# Designing a minibinder against CdiI

The target is CdiI, with the sequence: MRIELESEAGVLRFLVKSTGAKNYFFDFDIVCDWNKKFSGCLPDRLFCSLNFDDIKRLVEYFYRHKLSVLADKVDGTLVFMPLENDFQIRFMAGEADSLEEGCFWIGFLFNFGGKDEDSSNVYFGFEASIDFSAVDDFCSSLRELIPDK

The starting minibinder is: RRRSIKLLFSNPDYDVVVEQDDDDPDLVDVFAYDKDGDLLFAAAMPLRDVDIGNVQQVVEYRLQQ

Predicted structure:
């Protein structure tokens, strides 16, 4: 299974470890291959849980943002957070000539806090650009986890 | 251009941006902002010391001065 998010910060590889049939969850190890500039600053291996709705919303957020970048209609910072709050993605400005050629910046922040209340959340991560082709590949791979379209 | 890769830290009280220093590759610049986006301070630290705990410690020390 190759579910990879490639950016200028490095490559995040989402490895499926288990599935929760009752709750329709996927547990992932995220194996991180960081850019050498900040190598050693972030952990090489992290964990997240995504349910089917999280995966659908994540794919939707990426596609909507691609369209907003292409249309030059990015307004403010859109934030994605899964139900278990293991990370957040901040969607930022970009440039595009077409649906096939463009890029935008994201902040990808892992939650190292307690997660039991808002005041216990502590995020640490990176801000880097991501090409549209990498977005398309990541989203296509995520959609393969969902049995319906 | 100047859109380089950055490290980001965020808790309920503040946001932090960590960038490699333009002049010294062994240093990073640490910029701390309140939740309204206003700069609280800027500082430098060695790149080799950068991790989640040390960044947080630097910021909290400076904010309590």
């Amino acid at each position: 299974m190759r579910i990879e998010l490639e950016s200028e910060a490095g490559v995040l590889r989402f490895l499926v470890k288990s599935t929760g049939a009752k709750n329709y969850f996927f547990d992932f190890d995220i194996v991180c291959d960081w850019n050498k500039k900040f190598s050693g600053c972030l952990p090489d291996r992290l964990f997240c849980s995504l349910n089917f709705d999280d995966i659908k919303r994540l794919v939707e957020y990426f596609y909507r943002h691609k369209l907003s970048v292409l249309a030059d209609k990015v307004d403010g910072t859109l934030v994605f957070m899964p139900l278990e709050n293991d990370f957040q993605i901040r969607f930022m400005a970009g440039e595009a000539d077409s649906l096939e050629e463009g890029c935008f910046w994201i902040g990808f922040l892992f939650n190292f806090g307690g997660k039991d209340e808002d005041s216990s959340n502590v995020y640490f991560g990176f801000e880097a650009s991501i090409d549209f082709s990498a977005v398309d590949d990541f989203c296509s791979s995520l959609r393969e986890l969902i049995p319906d379209k | 251009r100047r859109r380089s890769i950055k490290l980001l830290f965020s808790n309920p009280d503040y946001d932090v941006v960590v960038e490699q220093d333009d002049d010294d590759p062994d240093l990073v610049d640490v910029f701390a902002y309140d939740k309204d986006g206003d700069l609280l301070f800027a500082a430098a630290m060695p790149l080799r010391d950068v991790d989640i705990g040390n960044v947080q410690q630097v910021v909290e020390y400076r904010l309590q001065q």

All structures and outcomes here come from computation, and no affinity has been measured.

## Step 1: K6R

Problem: Is the effect of K6R on affinity enhancing, neutral or detrimental?

Solution: Enhancing, by prediction. In the binder's first strand, Lys6 lies against the target's Glu127, forming a backbone hydrogen bond and a salt bridge. Arg6 keeps all of this, so the contacts do not explain the gain, though its broader charged group may suit the carboxylate better. This variant becomes the working design.

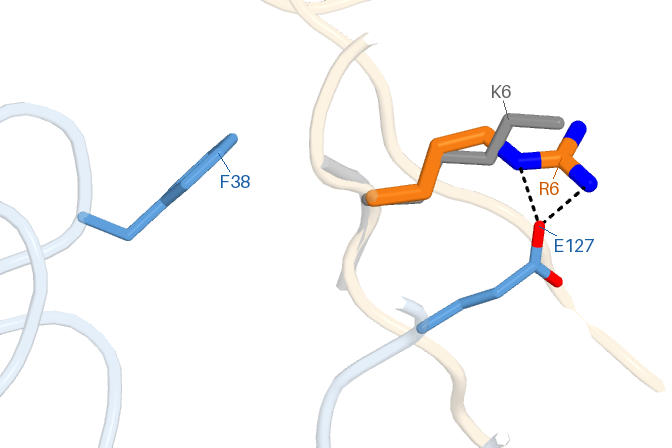
K6R with target Phe38 and Glu127; in close-ups the old side chain is grey, the new one orange and the target's residues blue. Here and below, any dashes link polar atoms that lie close in one sampled model; a bond that most other predictions lack is treated as absent in the text.

## Step 2: I5V+L8K+F9L

Problem: What consequence does I5V+L8K+F9L have for binding?

Solution: Little; predicted binding stays about the same. Binder Val5 keeps isoleucine's contacts with target Glu8, Ala9 and Phe38 and adds Ala128. Lys8 loses leucine's contact with target Phe126 and gains a salt bridge to Glu127, but sits near the positive Arg90. Leu9, like phenylalanine, meets target Val122 and Phe124. Gains and losses may cancel, and nothing is kept.

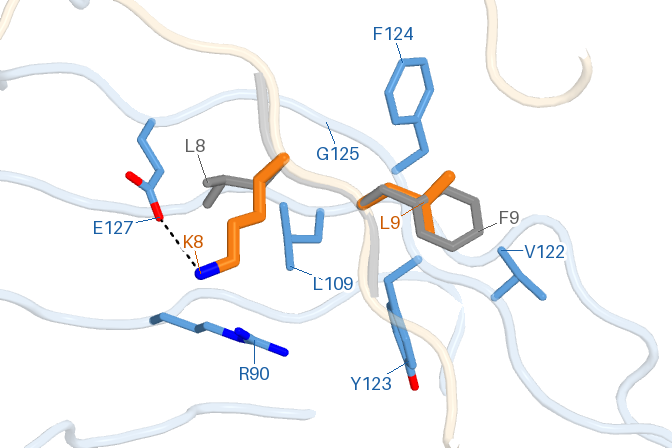
L8K and F9L with target Arg90, Leu109, Val122, Phe124 and Glu127.

## Step 3: I5V+L8K

Problem: Does I5V+L8K favour or disfavour binding?

Solution: It strongly disfavours predicted binding. Binder Val5 and Lys8 make the same contacts as in step 2. Charge repulsion from target Arg90 and lost packing against Phe126 are plausible costs, although the valine is not tested separately. Only F9L distinguishes these steps, so Leu9 evidently helps in this background. The pair is discarded.

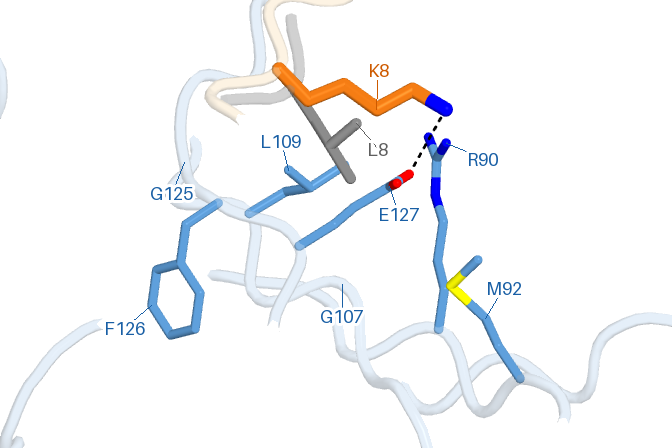
L8K with target Arg90, Leu109, Phe126 and Glu127.

## Step 4: D51N+I52A

Problem: Does D51N+I52A leave binding unchanged?

Solution: No, predicted binding goes up. Binder loop residue 51 only grazes target Cys41 and Phe124, before and after. In the adjoining helix, Ala52 meets target Phe112 and Phe124, as isoleucine does. Removing a charge beside this hydrophobic patch, or trimming bulk, might help, but the contacts settle neither. Both changes enter the working design.

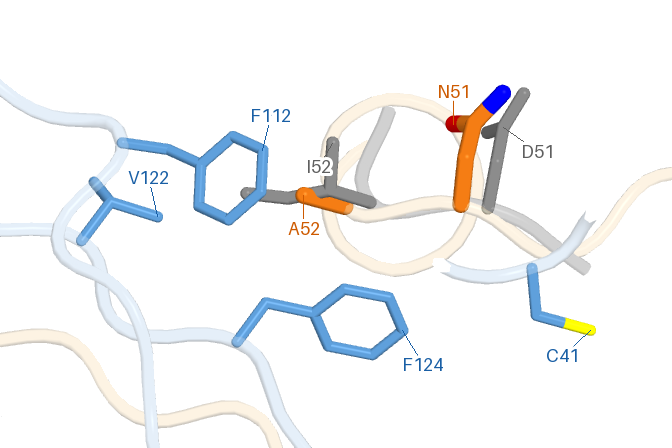
D51N and I52A with target Cys41, Phe112, Val122 and Phe124.

## Step 5: R3A+R6Q

Problem: Does R3A+R6Q bring a gain in affinity?

Solution: No, predicted affinity falls sharply, and the binder can no longer be placed reliably. In the working design, loop residue Arg3 rests on target Trp105 and Arg6 pairs with target Glu127. Alanine has little reach and glutamine has no charge, so either loss could matter. Both arginines stay.

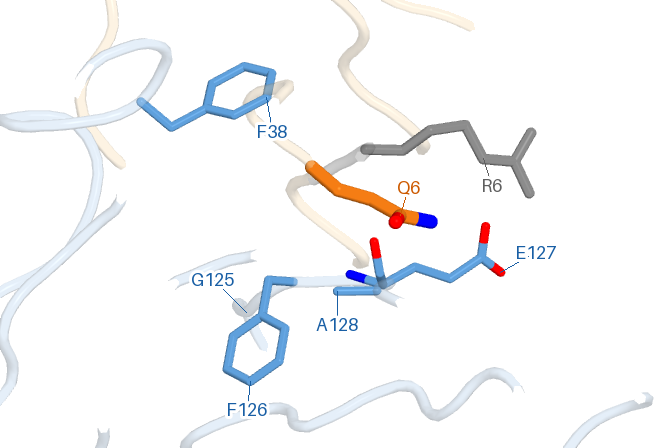
R6Q laid onto the earlier pose, with target Phe38, Phe126 and Glu127.

## Step 6: S4G+F9L+A52V

Problem: Does S4G+F9L+A52V make the binder bind better?

Solution: Yes, modelled binding improves. Binder Ser4 brushes target Trp105, whereas Gly4 makes no lasting contact. Leu9 gives up target Val122 but keeps Phe124. Val52 retains target Phe112 and Phe124, perhaps filling that space better than alanine. Steps 2 and 3 hint that Leu9 contributes, but credit here belongs to the set, which is carried forward.

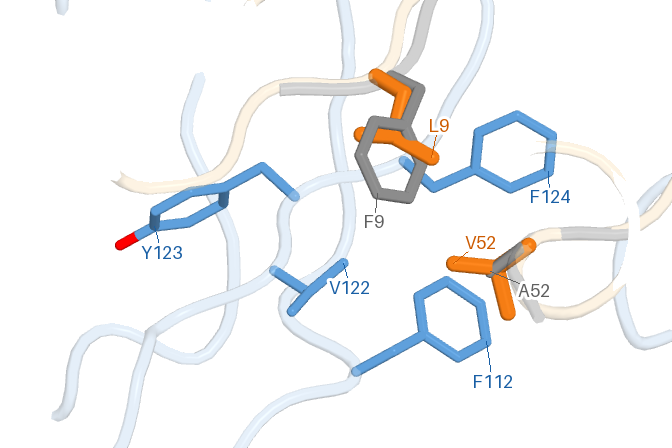
F9L and A52V with target Phe112, Val122 and Phe124.

## Step 7: R6N+N11Y+V52I

Problem: How would you classify the effect of R6N+N11Y+V52I?

Solution: Highly detrimental in the prediction, with no dependable bound structure. Asn6 cannot reproduce the binder's salt bridge to target Glu127, and Tyr11 adds bulk where asparagine meets target Val122. Isoleucine at 52 already fits against target Phe112 and Phe124 in the starting design, making it a less likely cause. None is adopted.

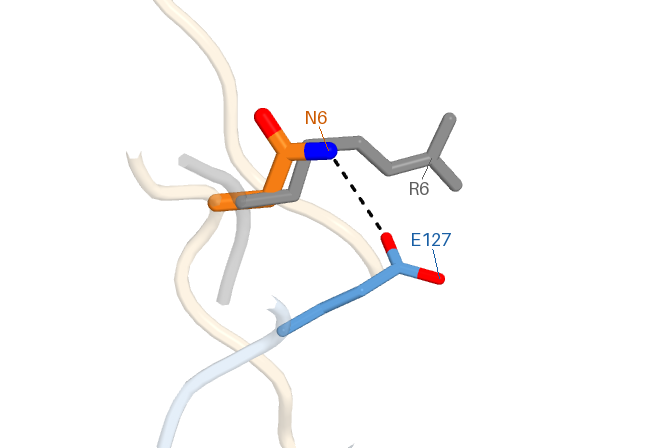
R6N with target Glu127.

## Step 8: R2V+Q20D+Q56Y

Problem: What does R2V+Q20D+Q56Y do to binding?

Solution: Predicted binding becomes much weaker, and the docking is uncertain. The original residues are peripheral: binder Arg2 skims target Trp105, Gln20 in the second strand skims Lys37, and Gln56 in the helix skims Val122. Such light contacts do not explain so large a loss. The working design stands.

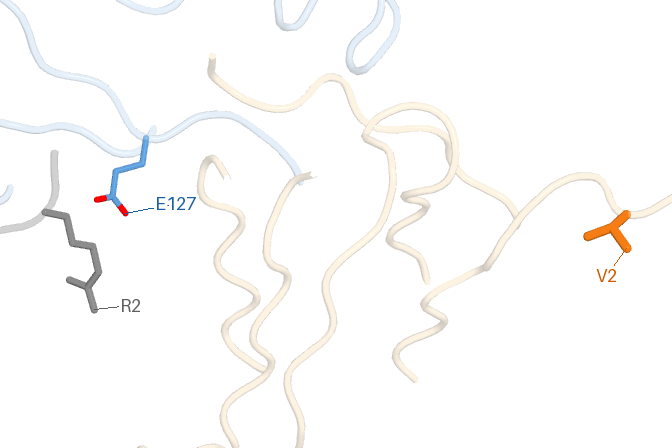
R2V laid onto the earlier pose, with target Glu127.

## Step 9: R2L+V52T

Problem: Would you say R2L+V52T favours or disfavours binding?

Solution: It disfavours predicted binding by a wide margin. Binder Leu2 settles against target Trp105 more fully than arginine and makes a backbone hydrogen bond to Ser129, while Leu8 picks up target Phe126. However, Thr52 loses target Phe112, keeping only Phe124. Its hydroxyl may suit this aromatic patch poorly, though losing Arg2 could also matter. Both are dropped.

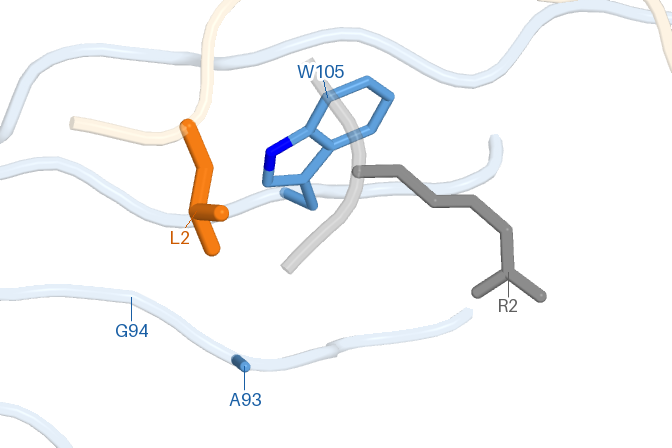
R2L with target Ala93, Gly94 and Trp105, the old binder laid onto the new pose.

## Step 10: R6E+N11F+L47F

Problem: Is binding the same after R6E+N11F+L47F?

Solution: No, computed binding drops steeply, and no convincing complex emerges. Binder Glu6 would face target Glu127, turning attraction into likely repulsion. Phenylalanines also replace Asn11, beside target Val122, and loop residue Leu47, which lightly touches target Lys37 and Cys41. The charge reversal is a natural suspect but is not isolated. The set is rejected.

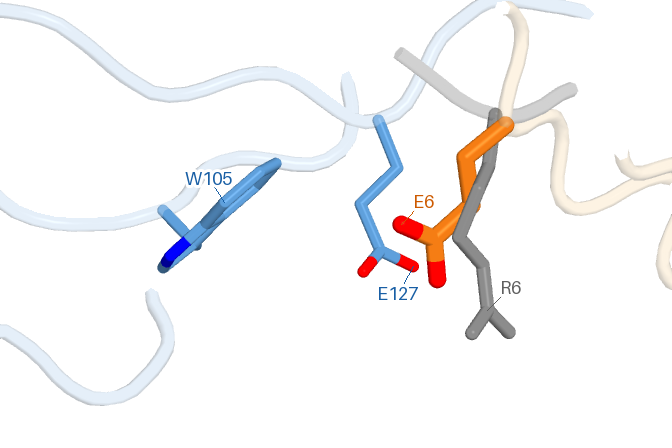
R6E laid onto the earlier pose, with target Trp105 and Glu127.

## Step 11: R2L+L9Y+V52T

Problem: Does affinity gain from R2L+L9Y+V52T?

Solution: No, predicted affinity is far lower, and the binder's position is in doubt. Tyr9 puts a larger, hydroxyl-bearing ring where leucine contacts target Phe124. The other changes already fare badly in step 9, so we learn only that tyrosine does not rescue them. Nothing is retained.

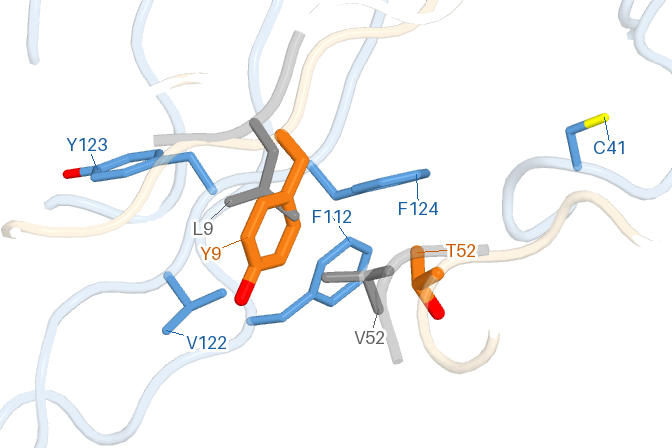
L9Y and V52T with target Phe112, Val122 and Phe124.

## Step 12: L7M+L9N+N51G

Problem: Is the binder any better with L7M+L9N+N51G?

Solution: No, it is predicted to bind far worse, without a trustworthy placement. Binder Leu7 nestles among target Phe38, Cys41, Leu42, Phe124 and Phe126, where flexible methionine may fit less well. Asn9 brings a polar amide to target Phe124, and Gly51 may loosen a loop at the interface's edge. Any could contribute, and none is kept.

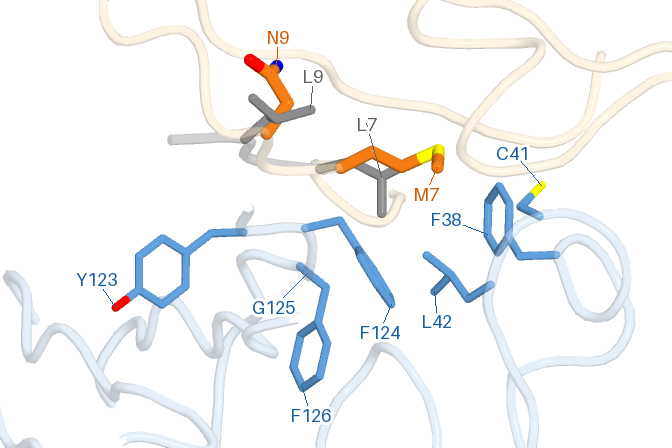
L7M and L9N with target Phe38, Cys41, Leu42, Phe124 and Phe126.

## Step 13: L9M+V50F

Problem: Is L9M+V50F enhancing, neutral or detrimental?

Solution: Severely detrimental, by prediction, with the binding mode unresolved. Binder Leu9 ordinarily lies against target Phe124, and loop residue Val50 against target Cys41. Both replacements are hydrophobic, so shape may be the issue, perhaps crowding by the new ring. The working design is unchanged.

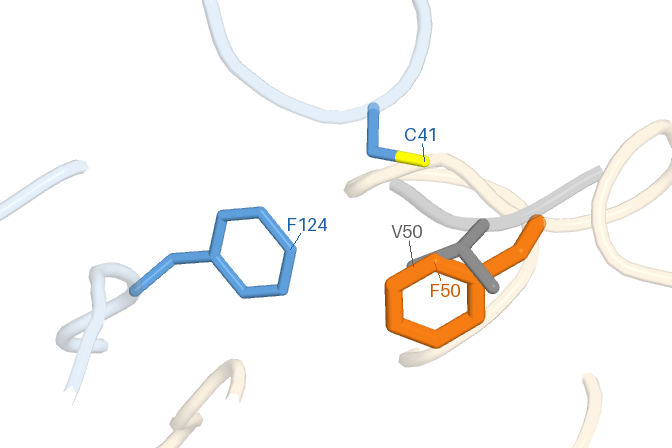
V50F with target Cys41 and Phe124.

## Step 14: L7E

Problem: What follows for binding from L7E?

Solution: Modelled binding becomes far weaker, and no reliable arrangement is found. This single change puts a carboxylate in place of the binder leucine enclosed by target Phe38, Cys41, Leu42, Phe124 and Phe126. Burying a charge among these nonpolar side chains is probably very costly. Leu7 stays.

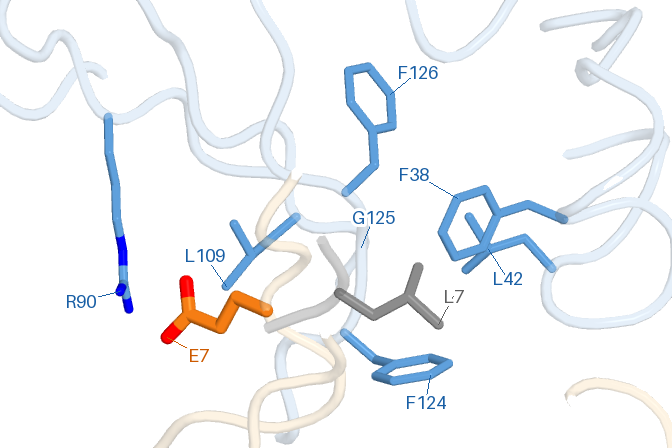
L7E laid onto the earlier pose, with target Phe38, Leu42, Phe124 and Phe126.

## Step 15: I5N+L8N

Problem: Does I5N+L8N work for or against binding?

Solution: Strongly against, in the prediction, which leaves the complex ill defined. Binder Ile5 contacts target Glu8, Ala9 and Phe38. Leu8 contacts target Leu109 and Glu127 and hydrogen-bonds to Gly125 through the backbone. Asparagines offer less nonpolar surface and tend to suit strands poorly, which may weaken both packing and pairing. Neither is adopted.

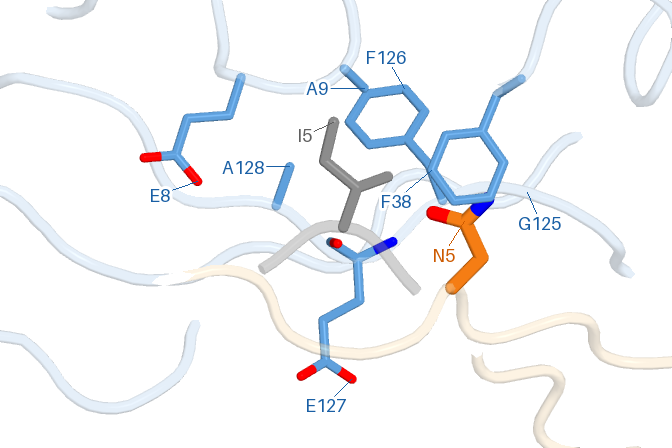
I5N laid onto the earlier pose, with target Glu8, Ala9 and Phe38.

## Step 16: L7Q+L8E

Problem: Does L7Q+L8E leave binding as it is?

Solution: No, expected binding falls a long way, and the binder finds no credible position. Gln7 would bring an amide into the target's hydrophobic pocket around Phe38 and Phe124, and Glu8 a negative charge beside target Leu109 and Glu127. Either could be responsible, and both are discarded.

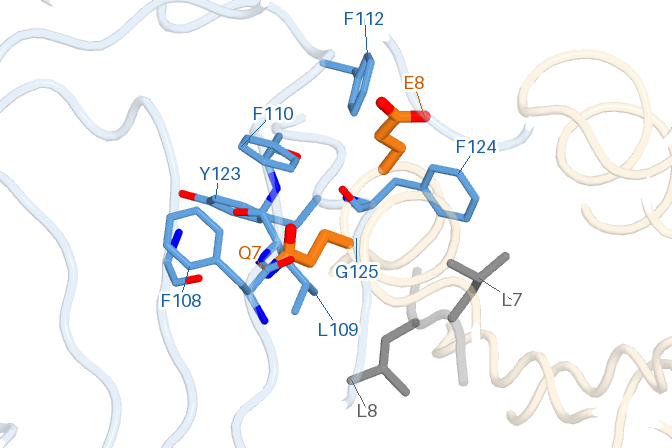
L7Q and L8E laid onto the earlier pose, with target Leu109, Phe124 and Gly125.

## The final design

The best design comes from step 6 and differs from the start by S4G+K6R+F9L+D51N+I52V. It is predicted to bind far better than the starting design, with a confidently modelled interface.

Its sequence is: RRRGIRLLLSNPDYDVVVEQDDDDPDLVDVFAYDKDGDLLFAAAMPLRDVNVGNVQQVVEYRLQQ

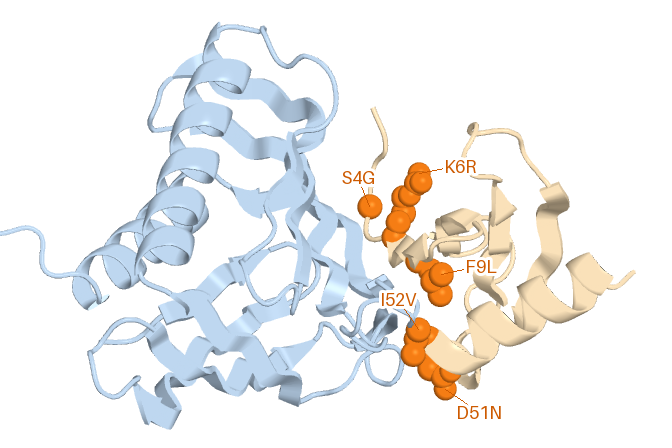
The final complex, with the target pale blue, the binder pale orange and side chains that differ from the start as orange spheres.

## What CdiI wants from a binder

The predictions favour a binder strand paired with the target's own, with backbone hydrogen bonds from Arg6, Leu8 and Ser10 to target Glu127, Gly125 and Tyr123, respectively. Position 6 does best with arginine, which also forms a salt bridge to Glu127.

The surrounding packing is largely nonpolar. Binder Leu7 fills the pocket lined by target Phe38, Cys41, Leu42, Phe124 and Phe126. Binder Ile5 meets target Phe38, Leu8 meets Leu109, Leu9 meets Phe124, and Val50 meets Cys41. Position 52 suits a nonpolar side chain such as valine against target Phe112 and Phe124.

The clearest thing the predictions disfavour is a negative charge at binder position 7. On the evidence of combined changes only, they also argue against removing the positive charge at 6, placing polar residues at 5, 7, 8, 9 or 52, and adding aromatic bulk at 11 or 50.